Biochemist: The target is a response regulator from a Deltaproteobacteria bacterium: MDYSPDSMPVEKLRLVLVDDDVDLAMVTQAALEMEGIDVDVAHDGRAGLTLIDRVHPDVVVTDLIMPIADGLQLIQWLMARQGPPVIAISAVGSRLHAARELGAVEALVKPVHPGELAACARKVVRNAATAH

The starting antibody Fv, numbered sequentially along each chain, is: VH: EVQLQQSGPELVQPGASVKISCKTSGYTRDSRYVHWVKQSHGKSLEWIGGINTNRGTTSYKQSFKDKATLTVDKSSSTAYMELNSLTSEDSAVYYCATKPWKYWGQGTLVTVSA VL: DILLTQSPAILSVSPGERVSFSCRASQSVLELFHWFQQRINGSPRLLIEYASELASGIPSRFSGSGSGTDFTLTINSVESEDIADYYCQQTFGSKITFGSGTKLEIK

The predicted pose of the binder on its target:
């Protein structure tokens, strides 16, 4: 059924991006929004957890090295509460391995092209829906 | 502004099932997740579970896993909770609430009597 | 499950007095902690979210504080319309839980 232009819009994928690099997060957010993804941003793991609780995103993308609470801590919190699937990003390979061990569904090496990140986010959300 | 309209009160016999509706008026992204809460007369609030209205994925408190079934109809913006195998202990007011926890339905009274 | 213990069960005060409601969690919930008011025959009403953020439309006489395991809701000058039950809630765990409530009475 492809008619219902005035009833209910198709919901955009909603993504929370957690990255302490404010400039990179802003550029990444803008690029993902051009790909049709609704993005909210936090800059540390503790603020990230609060934001995730508030907005209930479909997927989380987190950098792994951040002040206050890092991305590995965020992954641990999200796994413990059966939170949304997590994509880890980092320039540091040993951190990416740790993220996968903690339950991140994907781990990507920086730099990550926004188009690649968008495709990964959509794949992760599809896989989460079918794993039910 | 979002409003949640719940179906009216139910008087049912033990062993029956009931299906409560929660319709969202004034579409918003804040209605992405609907929670269901039980309140027995004179008692505290008890979380039953919740449902993602876009993906249909659910989470339940363990004690309600075999009692309640949460569903959503996206075309009508309506969430449902079905309660099965009713007993007098299921007599309560049932609320829906949406994220944030700011928007609550008016409550649906379910009375289970012989 | 994370147990929330509210105390006292009943608070009885005169109009204009300052009152505080206490809620303790059985383990840390960080700031994923919320307060609700429920008047007789009414639905719950969100007062404070994330420990200290005043919800939209709520009078400034309400405030919240705390983090981790110990949380406080305060009304700095109680009004007659504040007669209600007050509940705490945590959303940190995979299963959401509420406290047993504190009833506010006005003399």
């Amino acid at each position: 059924m492809d008619y219902s232009p005035d009833s209910m819009p198709v919901e955009k994928l909603r993504l929370v991006l957690v990255d302490d690099d404010v400039d990179l997060a802003m550029v990444t957010q803008a690029a993902l929004e051009m790909e049709g993804i609704d993005v909210d941003v936090a800059h540390d793991g503790r603020a990230g957890l609060t934001l995730i609780d508030r907005v209930h995103p479909d997927v989380v993308v987190t950098d792994l090295i951040m002040p206050i609470a890092d991305g590995l801590q965020l992954i641990q919190w999200l796994m413990a509460r059966q939170g949304p699937p997590v994509i880890a990003i980092s320039a540091v390979g040993s951190r990416l391995h740790a993220a996968r061990e903690l339950g991140a569904v994907e781990a990507l090496v920086k730099p990550v092209h926004p188009g690649e990140l968008a495709a990964c986010a959509r794949k992760v959300v599809r896989n989460a829906a079918t794993a039910h | 502004e979002v409003q949640l309209q719940q179906s009216g009160p139910e008087l049912v016999q033990p062993g029956a099932s009931v299906k409560i509706s929660c319709k969202t008026s004034g579409y918003t992204r804040d209605s992405r997740y609907v929670h269901w809460v039980k309140q027995s007369h004179g008692k505290s609030l008890e979380w039953i579970g919740g449902i993602n209205t876009n993906r249909g994925t659910t989470s339940y408190k363990q004690s309600f896993k075999d009692k309640a079934t949460l569903t959503v109809d996206k075309s009508s913006s309506t969430a449902y909770m079905e309660l099965n195998s009713l007993t007098s202990e299921d007599s309560a007011v049932y609320y829906c609430a949406t994220k944030p926890w700011k928007y609550w339905g008016q409550g649906t009274l379910v009375t289970v009597s012989a | 499950d994370i147990l929330l213990t509210q105390s006292p069960a009943i608070l009885s005060v005169s109009p204009g007095e300052r009152v505080s409601f206490s809620c303790r969690a059985s383990q840390s919930v960080l700031e994923l902690f919320h307060w609700f008011q429920q008047r007789i025959n009414g639905s719950p009403r969100l007062l404070i979210e994330y420990a200290s953020e005043l919800a939209s439309g709520i009078p400034s006489r309400f405030s919240g504080s705390g983090s981790g395991t110990d949380f406080t809701l305060t009304i700095n000058s109680v009004e007659s319309e504040d007669i209600a039950d007050y509940y705490c809630q945590q959303t940190f765990g995979s299963k959401i839980t509420f406290g047993s409530g504190t009833k506010l009475e006005i003399k």

Structural biologist: All the structures and binding effects here are a model's predictions, presumably reasonable but not measured.

Biochemist: VL Leu32, in CDR-L1, packs against the target's Leu49 and Asp53. How would you characterise the impact of L32N on the bound state?

Structural biologist: It is predicted to be greatly destabilised. No reliable pose emerges. A polar amide is probably a poor substitute for leucine against the nonpolar side chain of Leu49.

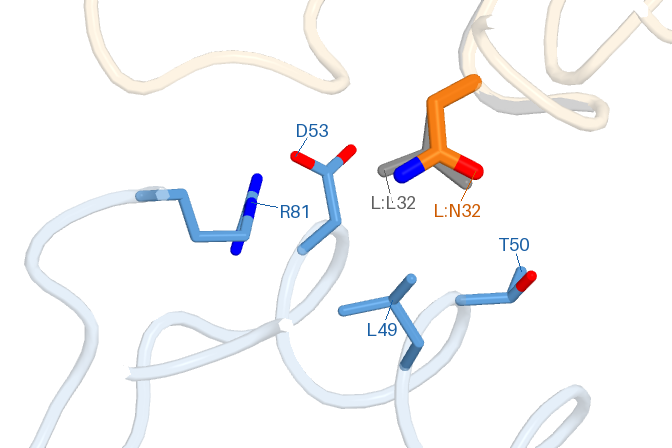
VL L32N laid onto the earlier pose beside target Leu49, Thr50, Asp53 and Arg81, with the old side chain gray, the new one orange and target residues blue. Only one of the repeated predictions is pictured each time, with dashes for its possible hydrogen bonds; some don't hold up in repeat predictions, and the text doesn't count them.

Biochemist: VL Thr91, in CDR-L3, hydrogen-bonds to target Asp53 and, through its backbone, to Arg81. If we make T91M, do we lose affinity?

Structural biologist: Yes, predicted affinity falls sharply, and the complex cannot be placed with confidence. Methionine has no hydroxyl to offer Asp53, and its length may crowd the site.

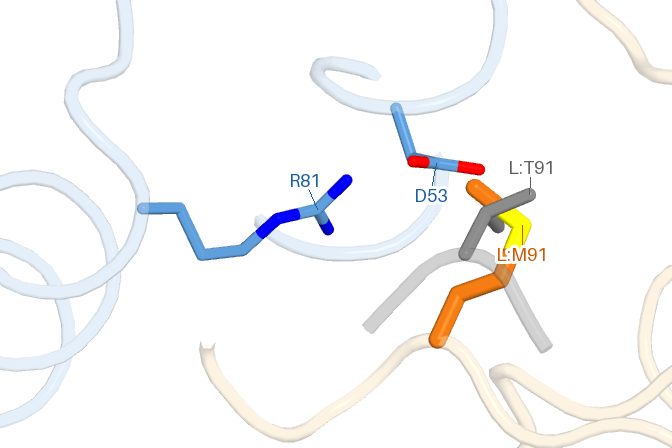
VL T91M with target Asp53 and Arg81.

Biochemist: Back at VL Leu32, against target Leu49 and Asp53, assess whether L32Y damages binding.

Structural biologist: It does; modelled binding suffers badly, with no dependable pose. Tyrosine offers nonpolar surface, but its ring may not fit the space leucine occupies.

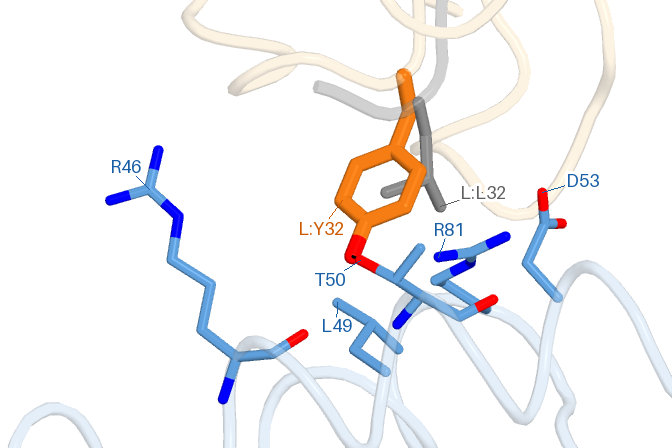
VL L32Y with target Arg46, Leu49, Thr50, Asp53 and Arg81.

Biochemist: What does L32W, at that same VL contact, do to the bound state?

Structural biologist: The model destabilises it severely and settles on no clear arrangement. Taken with asparagine and tyrosine, this suggests the site needs both leucine's greasiness and its compact shape.

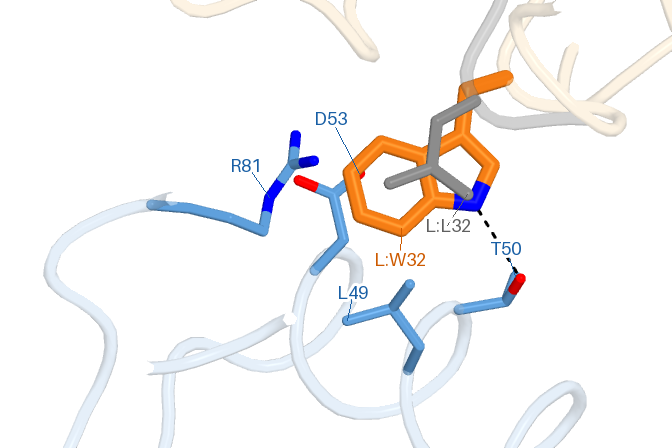
VL L32W with target Leu49, Thr50, Asp53 and Arg81.

Biochemist: VH Tyr33, in CDR-H1, rests against His56 in a target loop. Does Y33K cost affinity?

Structural biologist: No, we are predicted to gain it, and this variant becomes the parent sequence. Lysine still packs on His56, while neighbouring VH Arg32 gains a hydrogen bond to that histidine's backbone. A slimmer, flexible side chain may let the loops settle together.

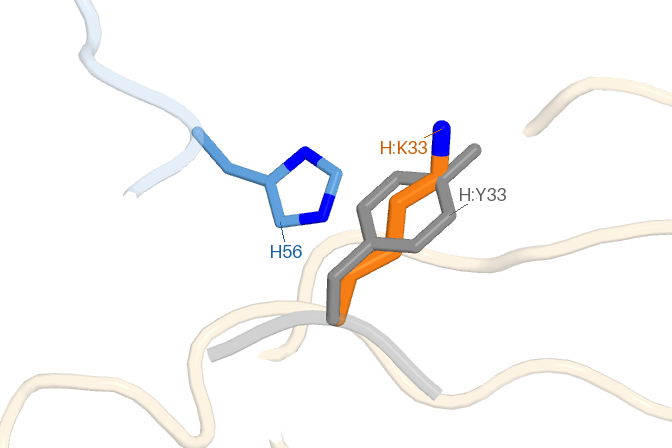
VH Y33K with target His56.

Biochemist: VH Asn54, in CDR-H2, packs against target Glu11. Does N54Y harm binding?

Structural biologist: It doesn't; computed binding is about the same, so the parent sequence stays. Tyrosine touches Glu11, Lys12, Leu13 and Asp58, and hydrogen-bonds to the Leu13 backbone. VH Arg32 also bonds to the Lys12 backbone, and VH Arg55 packs on Asp58. These extra contacts bring no evident gain.

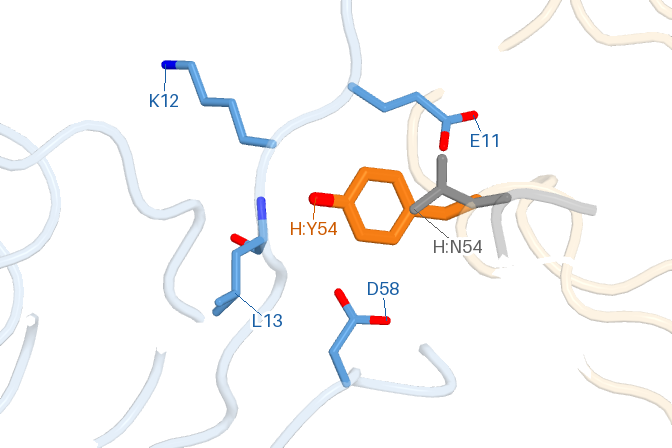
VH N54Y with target Glu11, Lys12, Leu13 and Asp58.

Biochemist: VH Val34, in CDR-H1, has no consistent contact with the target. How does V34I affect the bound state?

Structural biologist: It is essentially unaltered in the prediction, and we keep valine. Isoleucine makes no stable contact either, although VH Thr53 now touches target Met8. An extra methylene away from the interface seems to matter little.

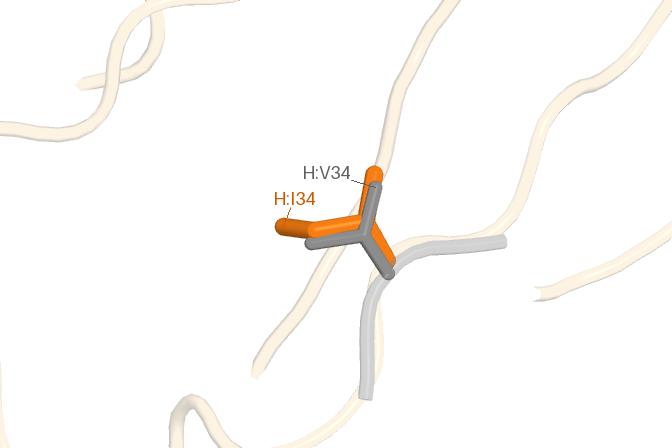
VH V34I, with no target residue close enough to draw.

Biochemist: VL Tyr50, in CDR-L2, lies against Thr50, Asp53 and Arg54 on a target helix, hydrogen-bonding to Asp53 and the Arg54 backbone. Do we lose affinity with Y50Q?

Structural biologist: Yes, predicted affinity falls. Glutamine keeps the Thr50 contact and a bond to Asp53, but loses the packing on Asp53 and both interactions with Arg54. Meanwhile, VH Arg32 trades its bond to the His56 backbone for one to the Lys12 backbone. An amide apparently cannot replace the ring's broad coverage of the helix.

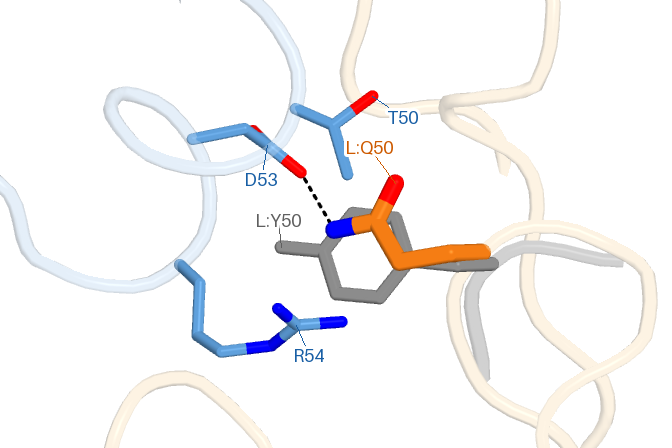
VL Y50Q with target Thr50, Asp53 and Arg54.

Biochemist: VL Ser94, in CDR-L3, packs on target Arg81. Assess whether S94A damages binding.

Structural biologist: It doesn't; modelled binding holds roughly steady, and the parent sequence stands. Alanine makes the same contact, so the hydroxyl looks dispensable.

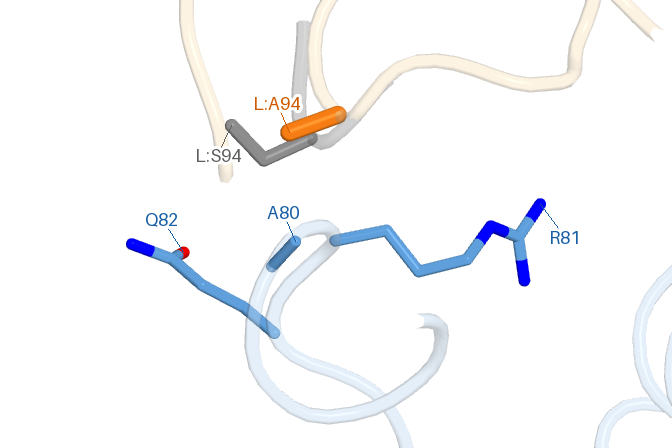
VL S94A with target Ala80, Arg81 and Gln82.

Biochemist: VH Arg29, in CDR-H1, forms salt bridges with target Asp38 and Asp40. It also packs against the like-charged Arg14 and makes a backbone hydrogen bond to it. What is the impact of R29K on the bound state?

Structural biologist: It is predicted to be much the same, so arginine stays. Only the backbone bond survives. Perhaps losing the salt bridges is offset by relieving repulsion from Arg14.

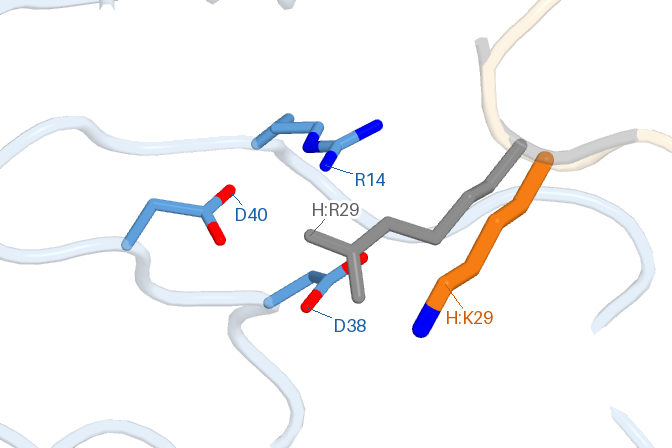
VH R29K with target Arg14, Asp38 and Asp40.

Biochemist: Take VH T53S/N54Y together with VL S94P/K95S. VH Asn54 touches target Glu11 and VL Ser94 touches Arg81, while VH Thr53 and VL Lys95 have no persistent contacts. Do we lose affinity?

Structural biologist: No, the model says we gain it, and all four replacements enter the parent sequence. VH Tyr54 packs on Met8 and Glu11, VL Pro94 only grazes Ala80 and Arg81, and neither new serine holds a contact. VH Arg29 stops packing on Arg14. Proline might stiffen CDR-L3, but no single replacement can take the credit, and N54Y alone is neutral.

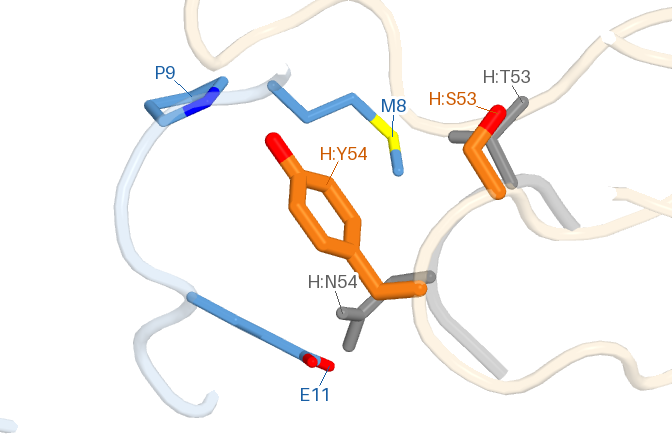
VH T53S/N54Y with target Met8, Pro9 and Glu11.

Biochemist: VH Pro100, in CDR-H3, packs against target His56. Is P100N damaging to binding?

Structural biologist: It is; predicted binding suffers. Asparagine loses His56, and VH Asp30 loses a salt bridge to Arg14. VH Lys99 gains a bond to the Val55 backbone but approaches the like-charged Arg14, and VH Arg32 packs on Glu11. Proline probably supplies both a contact and a loop shape.

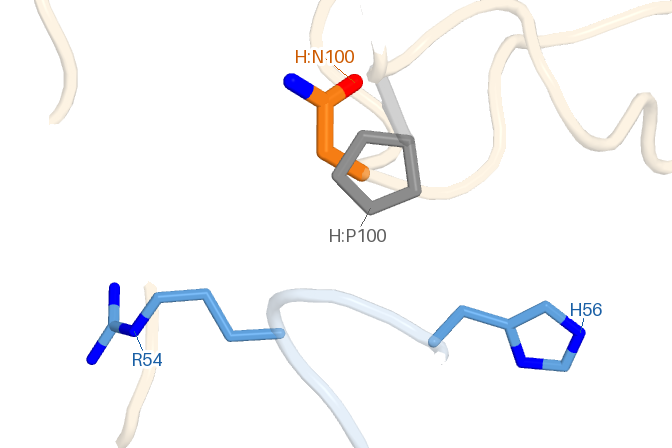
VH P100N with target Arg54 and His56.

Biochemist: In the current parent sequence, VL Leu32 touches target Leu49, Thr50 and Asp53. How does L32Y affect the bound state now?

Structural biologist: It is again strongly destabilised in the model, with no trustworthy pose. The replacements elsewhere apparently make this site no more welcoming to a ring.

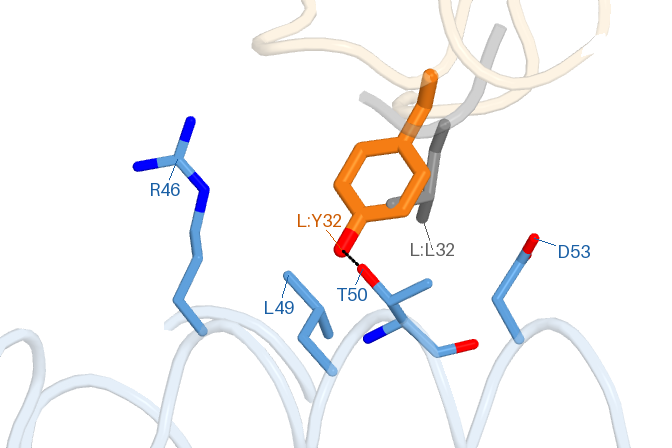
VL L32Y with target Arg46, Leu49, Thr50 and Asp53.

Biochemist: VL Tyr50 still covers target Thr50, Asp53 and Arg54, with both hydrogen bonds. If we make Y50R, does affinity drop?

Structural biologist: Yes, predicted affinity drops steeply, and the pose becomes uncertain. Arginine could in principle pair with Asp53, but like glutamine it gives up the ring, and it may also repel Arg54.

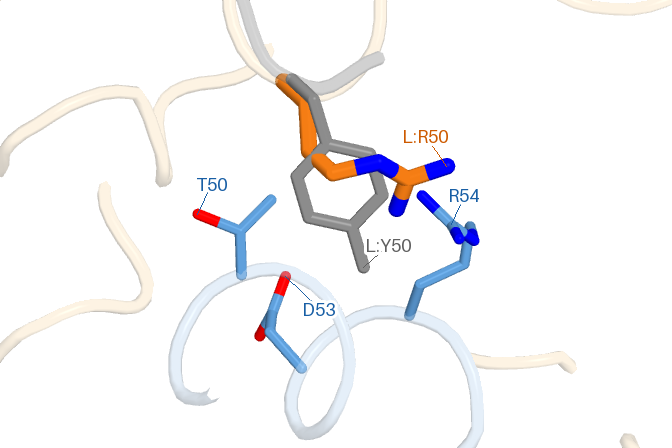
VL Y50R with target Thr50, Asp53 and Arg54.

Biochemist: VL Ile96, in CDR-L3, makes no lasting contact with the target. Assess whether I96K damages binding.

Structural biologist: It doesn't; computed binding improves, and the replacement joins the parent sequence. Lysine sits near the positively charged target Arg81, which would ordinarily be unfavourable, so the contacts do not explain the gain.

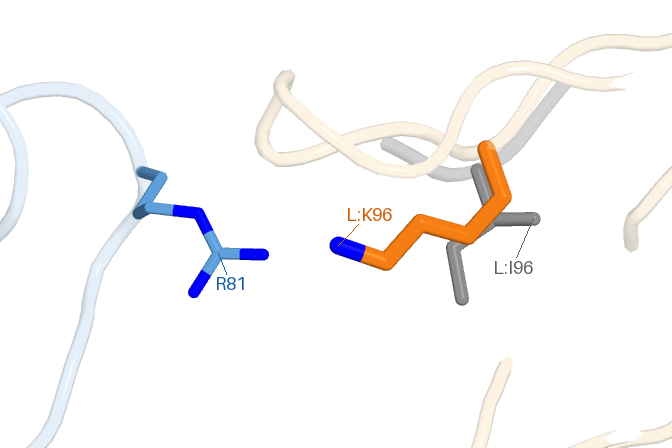
VL I96K with target Arg81.

Biochemist: Which design comes out best overall?

Structural biologist: The one combining VH Y33K/T53S/N54Y with VL S94P/K95S/I96K. It is predicted to bind far better than the start, with a confidently modelled interface.

Its sequence is: VH: EVQLQQSGPELVQPGASVKISCKTSGYTRDSRKVHWVKQSHGKSLEWIGGINSYRGTTSYKQSFKDKATLTVDKSSSTAYMELNSLTSEDSAVYYCATKPWKYWGQGTLVTVSA VL: DILLTQSPAILSVSPGERVSFSCRASQSVLELFHWFQQRINGSPRLLIEYASELASGIPSRFSGSGSGTDFTLTINSVESEDIADYYCQQTFGPSKTFGSGTKLEIK

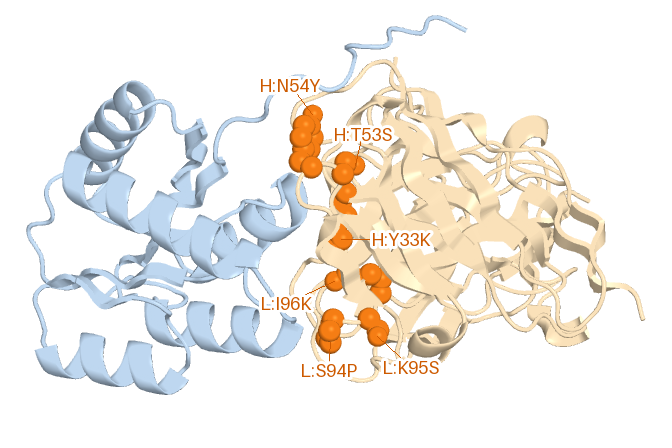
The whole final complex, with the target pale blue, the binder pale orange and side chains that differ from the start as orange spheres.

Biochemist: What does this target want from a binder?

Structural biologist: The predictions favour preserving the VL residues around the target's Asp53: a compact hydrophobic leucine at 32, an aromatic hydrogen-bonding tyrosine at 50, and a small hydroxyl-bearing threonine at 91. Around them, VL Leu30 and Phe92 cover Trp77, Glu31 pairs with Arg46, and Glu49 and Glu53 pair with Arg54, though no variant tests these.

On VH, the model favours lysine at 33 and proline at 100 against His56. Arg32 and Arg55, also untested, meet the target's acidic Glu11 and Asp58, while position 29 accepts either arginine or lysine. Lysine at VL 96 is favoured for unclear reasons, and the four joint replacements are supported only as a set.

The predictions argue against asparagine or large rings at VL 32, glutamine or arginine at VL 50, methionine at VL 91, and asparagine at VH 100.